The target is a PDZ domain-containing protein from Polyangium.

Target sequence: MRDVECTPRWVRSRGSRWKGGTMRFIKPMTFAFVLATSSILVMPPATARADVILPSSIYALGADFDSSARPGLEGAEIRSLHFLSPLLRARIVGGGTYIAEVGDIITSVNDRRVFDHYDLATRLRGLSSGSNVKLGIVDIRSGRTVQVWVTLR

Starting binder sequence: DPEFDLRGYSRRDLRIFLEAYDAYEAYLRSRGRRRFSLRGFARFIRERLGGSPVMERFAREMEAA

In silico complex, binder last:
């Protein structure tokens, strides 16, 4: 099982504000109201929206992802691209090259649907460096889906 | 592995960056596989590829990384 880290070192070293700040919100609340053990299972954390989306870095693609919030266009949205990312050198099925950009959404891996960045990580689990995978990518500019080959890092 | 992420660049600017990177890699190879570095790349851009505004931005951001 490959645990894909959601926060790679390179994203953190670029001044990510998330590298430890999450603890600040939790400590005071836990300290103050631990007595309410009867309501033990709160509850989805109210912070699931912003704090749970700490960058989901996928080293194999050299990029960070977030879940797309657009209804009807679920997938893994590119939030940043390492300059060596294979997504910058994708090859269009049928010919040509495709340069992914921030905002593009990955919606499939090898024809298997991807609904969020966790799905993307799952679809890539167990594949080795040098593997070729086919991605369905929605181009943020045109809204069209392109099918591309990329070689994993 | 050098840490430098691309954000806020248009697809046109990314293509320019990739061409510059390929030129730098070829330059390093011609000089006996010298080690890649972001500062070396920034210097290469300024000294050998010219001073367009987008190229200068790349060089500055790589030096800041």
């Amino acid at each position: 099982m490959r645990d894909v880290e959601c926060t790679p070192r390179w994203v953190r070293s670029r001044g990510s504000r998330w590298k430890g700040g999450t603890m600040r919100f939790i400590k005071p609340m836990t300290f103050a109201f631990v007595l309410a053990t009867s309501s033990i299972l709160v509850m989805p954390p109210a912070t699931a929206r912003a704090d749970v989306i700490l960058p989901s870095s996928i080293y194999a693609l050299g990029a960070d992802f977030d879940s797309s919030a657009r209804p009807g266009l679920e997938g893994a949205e590119i939030r940043s691209l390492h300059f060596l990312s294979p997504l910058l050198r994708a090859r269009i099925v049928g010919g040509g090259t495709y340069i992914a950009e921030v905002g593009d959404i990955i919606t499939s891996v090898n024809d298997r649907r991807v609904f969020d960045h966790y799905d993307l990580a799952t679809r890539l689990r167990g594949l080795s460096s040098g593997s070729n995978v086919k991605l369905g990518i929605v181009d943020i500019r045109s809204g069209r889906t392109v099918q591309v080959w990329v070689t994993l890092r | 592995d050098p840490e430098f992420d691309l954000r806020g660049y248009s697809r046109r600017d990314l293509r320019i960056f990739l061409e510059a990177y390929d030129a730098y890699e070829a330059y390093l190879r011609s000089r006996g596989r010298r080690r890649f570095s972001l500062r070396g790349f920034a210097r290469f851009i300024r000294e050998r590829l010219g001073g367009s505004p987008v190229m200068e931005r790349f060089a500055r951001e790589m030096e800041a990384a």

Nothing here is measured experimentally: all structures and binding effects are computational predictions.

## Mutant 1: position 21

Swapping Y to R at position 21 weakens the binder's predicted hold on the target. Y21, in the binder's first helix, rests against target F83 and L84. The mutant cannot be placed reliably, but a charged side chain plausibly suits this hydrophobic patch poorly.

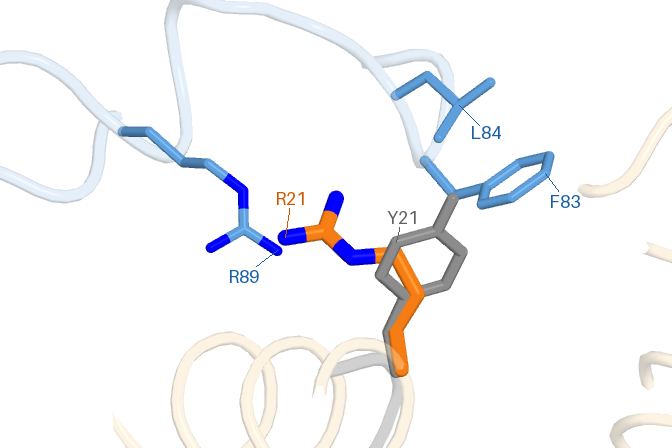
Y (gray) to R (orange) at position 21, overlaid on the earlier pose, with target F83, L84 and R89 in blue. These views use one predicted model apiece and draw its polar contacts as dashes; only those that persist from model to model count as bonds in the text.

## Mutant 2: position 14

Relative to the best design so far, still the starting sequence, L to W at position 14 weakens the modelled association. This first-helix leucine lies against target I99 and E101. Tryptophan may be too bulky there, though its contacts are uncertain.

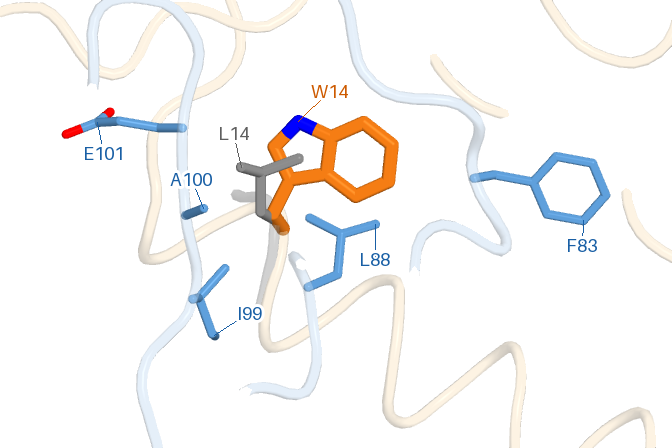
L to W at position 14, with target I99, A100 and E101.

## Mutant 3: position 65

Introduced into the binder, A to Y at position 65 compromises predicted affinity. The terminal alanine has no lasting contact with the target, and the mutant has no dependable pose, so contacts do not explain the loss.

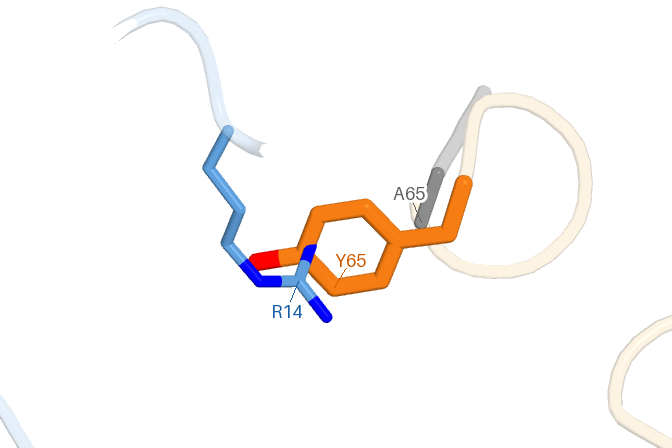
A to Y at position 65, with target R14.

## Mutant 4: positions 4, 21 and 22

Per the model, combining F to N at position 4, Y to R at 21 and D to L at 22 probably lowers affinity. Binder F4 and Y21 both touch target F83, while binder D22 forms a salt bridge with target R89 that leucine cannot make. The new contacts are unresolved, and the arginine swap is already unfavorable alone.

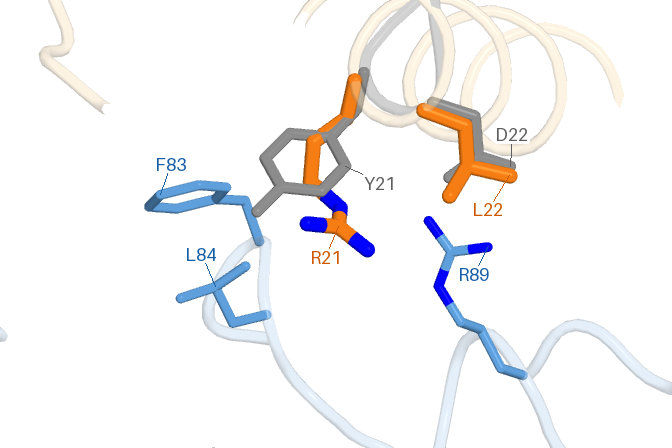
Y to R at position 21 and D to L at 22, with target F83, L84 and R89.

## Mutant 5: position 21

With Y to E at position 21, the binder's computed hold is weaker, and its placement is uncertain. Both charges now fare worse than tyrosine, suggesting that target F83 and L84 prefer an uncharged partner with a broad packing surface.

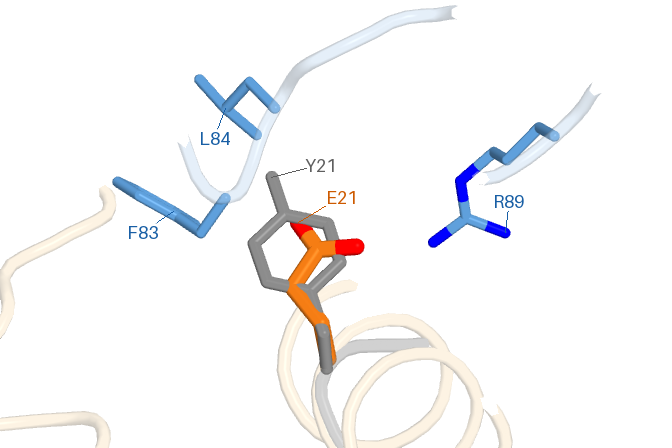
Y to E at position 21, with target F83, L84 and R89.

## Mutant 6: positions 4, 15 and 65

Against the best design so far, F to Y at position 4, R to L at 15 and A to E at 65 weaken the predicted association. Originally, binder F4 meets target F83 and binder R15 leans on target I99. Without a reliable new pose, no single swap can be blamed.

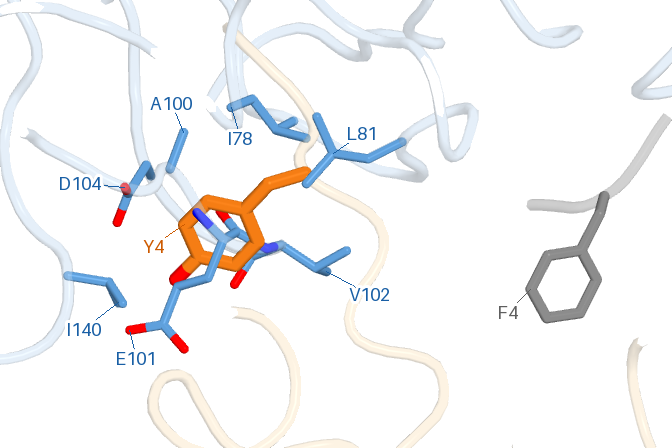
F to Y at position 4, with target L81, E101 and V102.

## Mutant 7: positions 4, 38 and 65

Together, F to L at position 4, L to M at 38 and A to T at 65 reduce the expected affinity. Binder F4, in the opening loop, and L38, in the second helix, both contact target F83. The new geometry is unclear, but even hydrophobic replacements may disturb that fit.

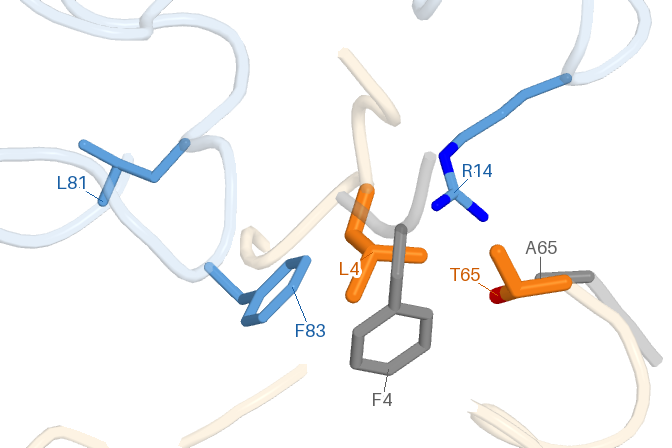
F to L at position 4 and A to T at 65, with target R14, L81 and F83.

## Mutant 8: positions 6, 10 and 65

The model suggests that L to A at position 6, S to R at 10 and A to L at 65 lower affinity. Binder L6 touches target F83 and shares a backbone hydrogen bond with target L81; binder S10 only grazes target E101 and R141. Alanine may leave a gap, though no trustworthy pose confirms it.

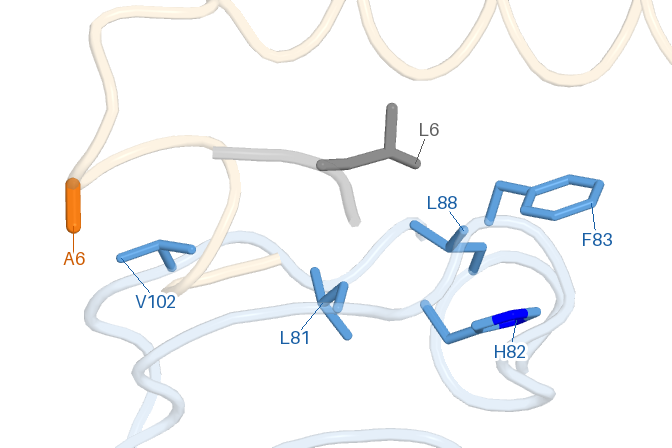
L to A at position 6, with target L81, F83 and L88.

## Mutant 9: position 36

In the mutant with F to Y at position 36, the predicted hold is weaker. This binder loop residue also lies against target F83. The added hydroxyl may be awkward in nonpolar surroundings, but its location is unresolved.

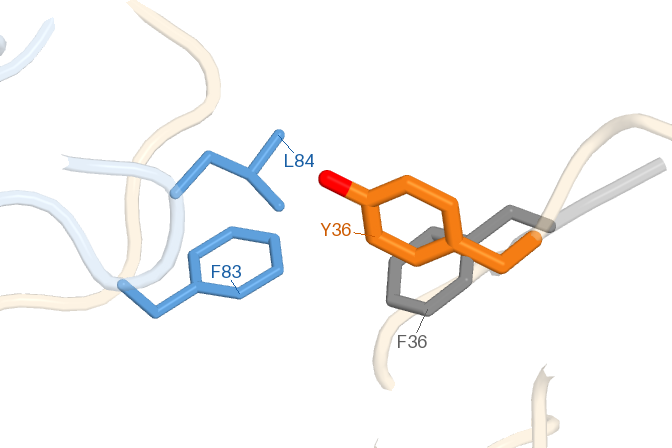
F to Y at position 36, with target F83 and L84.

## Mutant 10: positions 5, 6 and 15

Compared with the best design so far, D to E at position 5, L to M at 6 and R to K at 15 weaken the computed association. No clear pose emerges. Glutamate retains the negative charge that binder D5 places near target D64, while the other swaps may disturb packing against target F83 and I99.

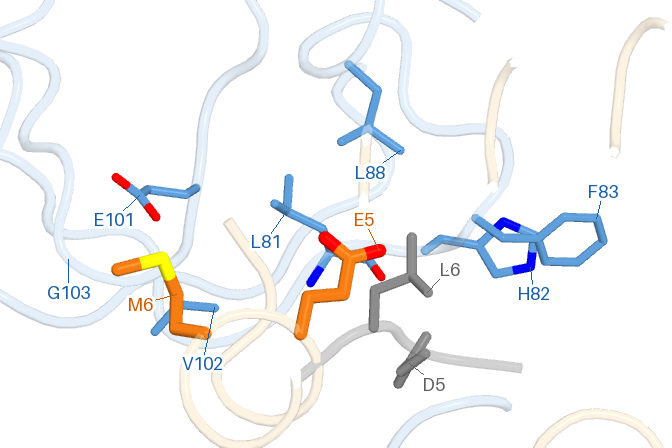
D to E at position 5 and L to M at 6, with target L81, H82 and F83.

## Mutant 11: positions 4, 17 and 38

Introducing F to N at position 4, F to D at 17 and L to M at 38 compromises modelled affinity. All three original residues contact target F83. The mutant's placement is doubtful, but trading two rings for polar groups likely erodes that hydrophobic cluster.

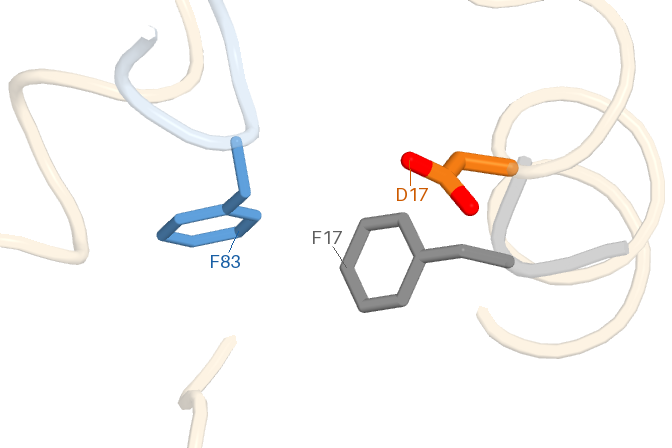
F to D at position 17, with target F83.

## Mutant 12: positions 14, 17 and 21

According to the model, L to E at position 14, F to S at 17 and Y to G at 21 probably lower affinity. These first-helix positions cover target F83, L84, I99 and E101. Although the new contacts are unknown, the swaps remove much nonpolar surface, and glycine may also destabilize the helix.

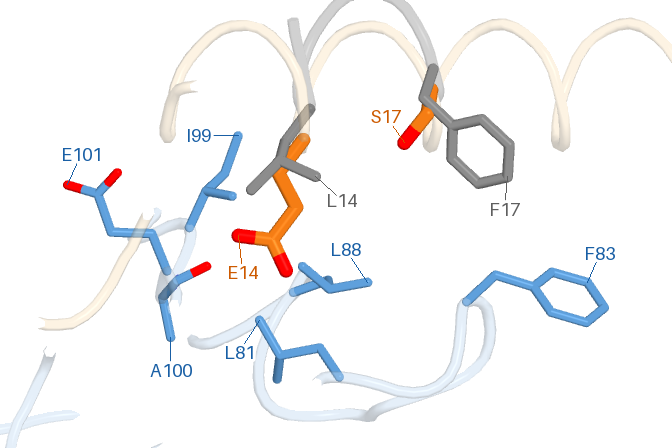
L to E at position 14 and F to S at 17, with target F83, I99 and E101.

## Mutant 13: position 4

With F to R at position 4, the expected hold is weaker. Binder F4 meets target F83 through both packing and a backbone hydrogen bond. The mutant has no settled pose, but arginine offers the same backbone groups, which points to the side chain as the cause.

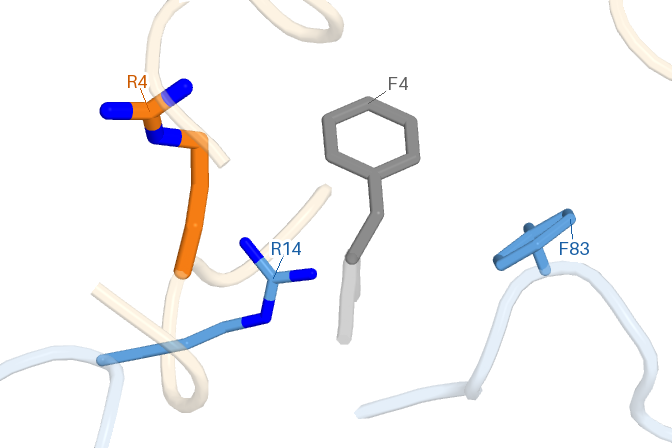
F to R at position 4, with target R14 and F83.

## Mutant 14: position 4

Relative to the best design so far, F to L at position 4 weakens the predicted association and leaves the pose uncertain. Since leucine and arginine both fall short, target F83 may favor the ring's shape as well as its hydrophobicity.

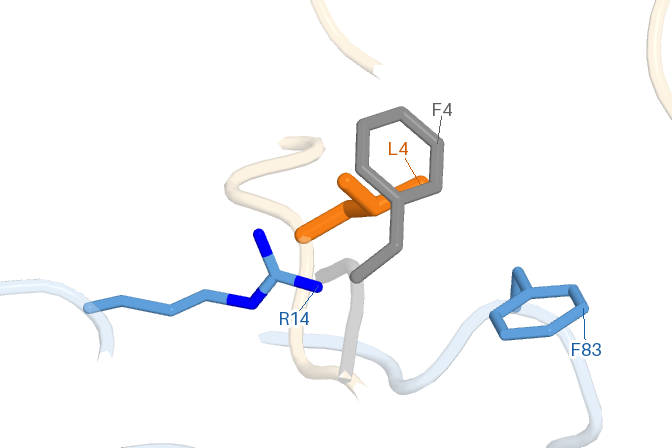
F to L at position 4, with target R14 and F83.

## Mutant 15: position 5

Introduced into the binder, D to Y at position 5 greatly improves predicted affinity. The loop aspartate sits near target D64, another negative charge, whereas tyrosine packs against target L81 and H82. The gain plausibly combines relief of repulsion with new packing. This mutant becomes the best design so far.

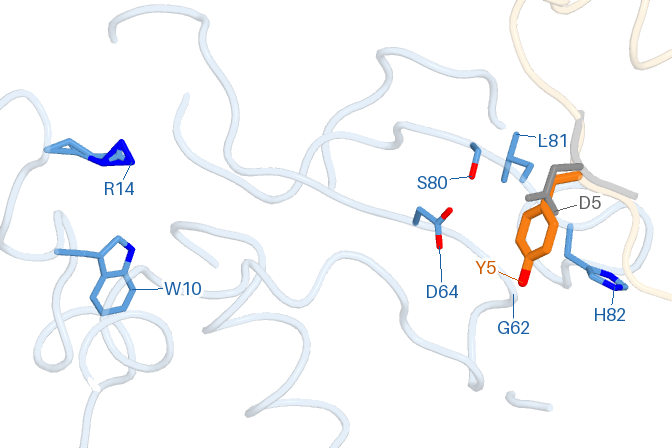
D to Y at position 5, with target D64, L81 and H82.

## Mutant 16: positions 2, 9 and 14

Per the model, adding P to D at position 2, Y to H at 9 and L to F at 14 sharply lowers affinity. Binder P2 hydrogen-bonds through its backbone to target H82 and touches target F83. Binder Y9 brushes target E101, and binder L14 contacts target L88, I99 and E101. A ring at position 14 may fit poorly, as with tryptophan, but no swap is isolated and no firm pose emerges. All three are discarded.

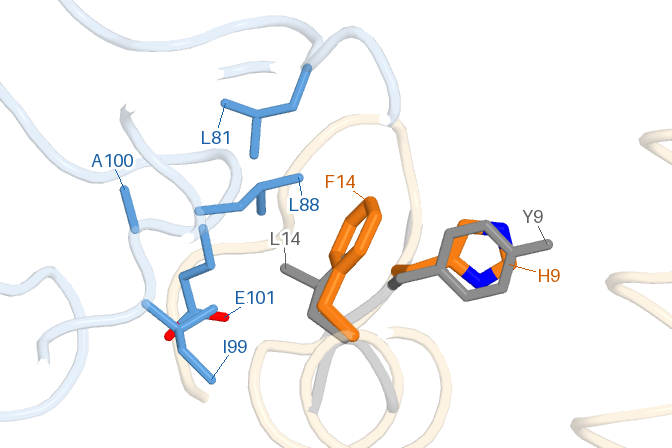
L to F at position 14 and Y to H at 9, with target L88, I99 and E101.

## Mutant 17: positions 1, 3 and 6

With D to E at position 1, E to N at 3 and L to F at 6, the binder's predicted hold is stronger. Where binder D1 has no stable contact, E1 rests on target H82 and forms a salt bridge with target R153. Binder N3 gives up a faint contact with target H82. Binder F6 keeps the backbone bond to target L81 and the packing on F83, and adds packing against target C6, L81 and L88.

The pose also shifts: binder F4 reaches target C6, while binder L14 leaves target L88. Both E1 and F6 may contribute, but their effects cannot be separated. All three swaps are carried forward alongside Y5.

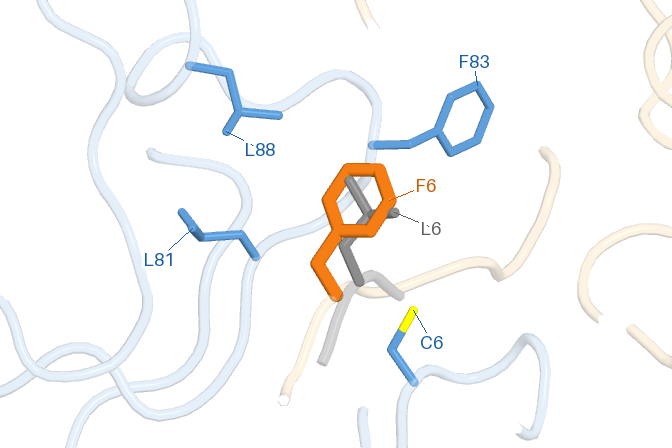
L to F at position 6, with the old binder overlaid on the new pose and target C6, L81, F83 and L88.

## Mutant 18: positions 17, 61 and 63

Against the best design so far, F to L at position 17, E to M at 61 and E to Q at 63 greatly weaken the modelled association. Binder F17 contacts target F83, while the two third-helix glutamates have no persistent target partners. Losing the ring is a plausible cause, but the mutant cannot be placed with confidence and the other swaps may matter too. None is kept.

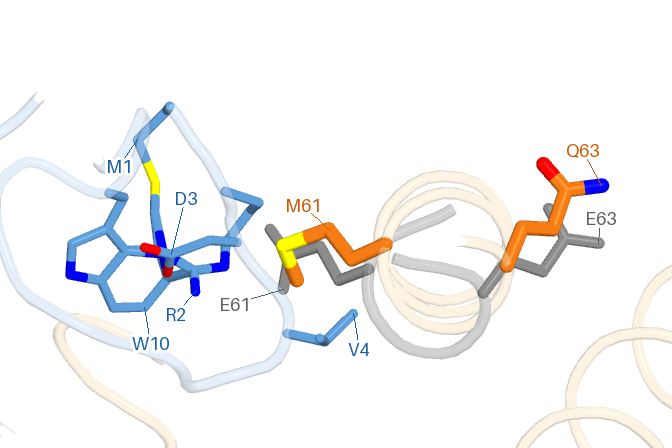
E to M at position 61 and E to Q at 63, with target R2, D3 and W10.

## What this target wants

The best design overall is mutant 17, predicted to bind far better than the start. It carries D to E at position 1, E to N at 3, D to Y at 5 and L to F at 6.

Final sequence: EPNFYFRGYSRRDLRIFLEAYDAYEAYLRSRGRRRFSLRGFARFIRERLGGSPVMERFAREMEAA

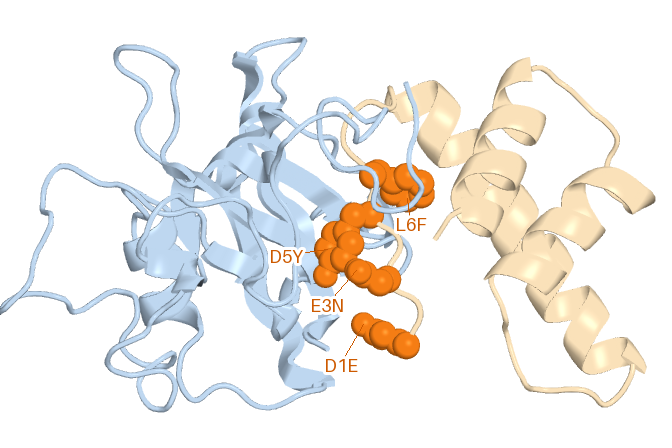
The final complex, with the target pale blue, the binder pale orange and side chains that differ from the start as orange spheres.

The predictions favor a hydrophobic, largely aromatic cluster around target F83, built from binder F4, F6, F17, Y21, F36 and L38. Backbone hydrogen bonds from binder positions 2, 4 and 6 tie the opening loop to target residues 81 to 83. Tyrosine at position 5 gives the only gain traced to one swap; glutamate at 1 and phenylalanine at 6 are favored as part of a group.

Along the first helix, binder L14, R15 and L18 cover target I99. Binder R11 pairs with target E101, D104 and D139, and binder D22 with target R89, although neither charge is tested alone.

The predictions argue against an acid at position 5, either charge at 21, tryptophan at 14, tyrosine at 36, and leucine or arginine at 4. Around target F83, even conservative swaps can cost predicted affinity, so shape appears to matter along with hydrophobicity.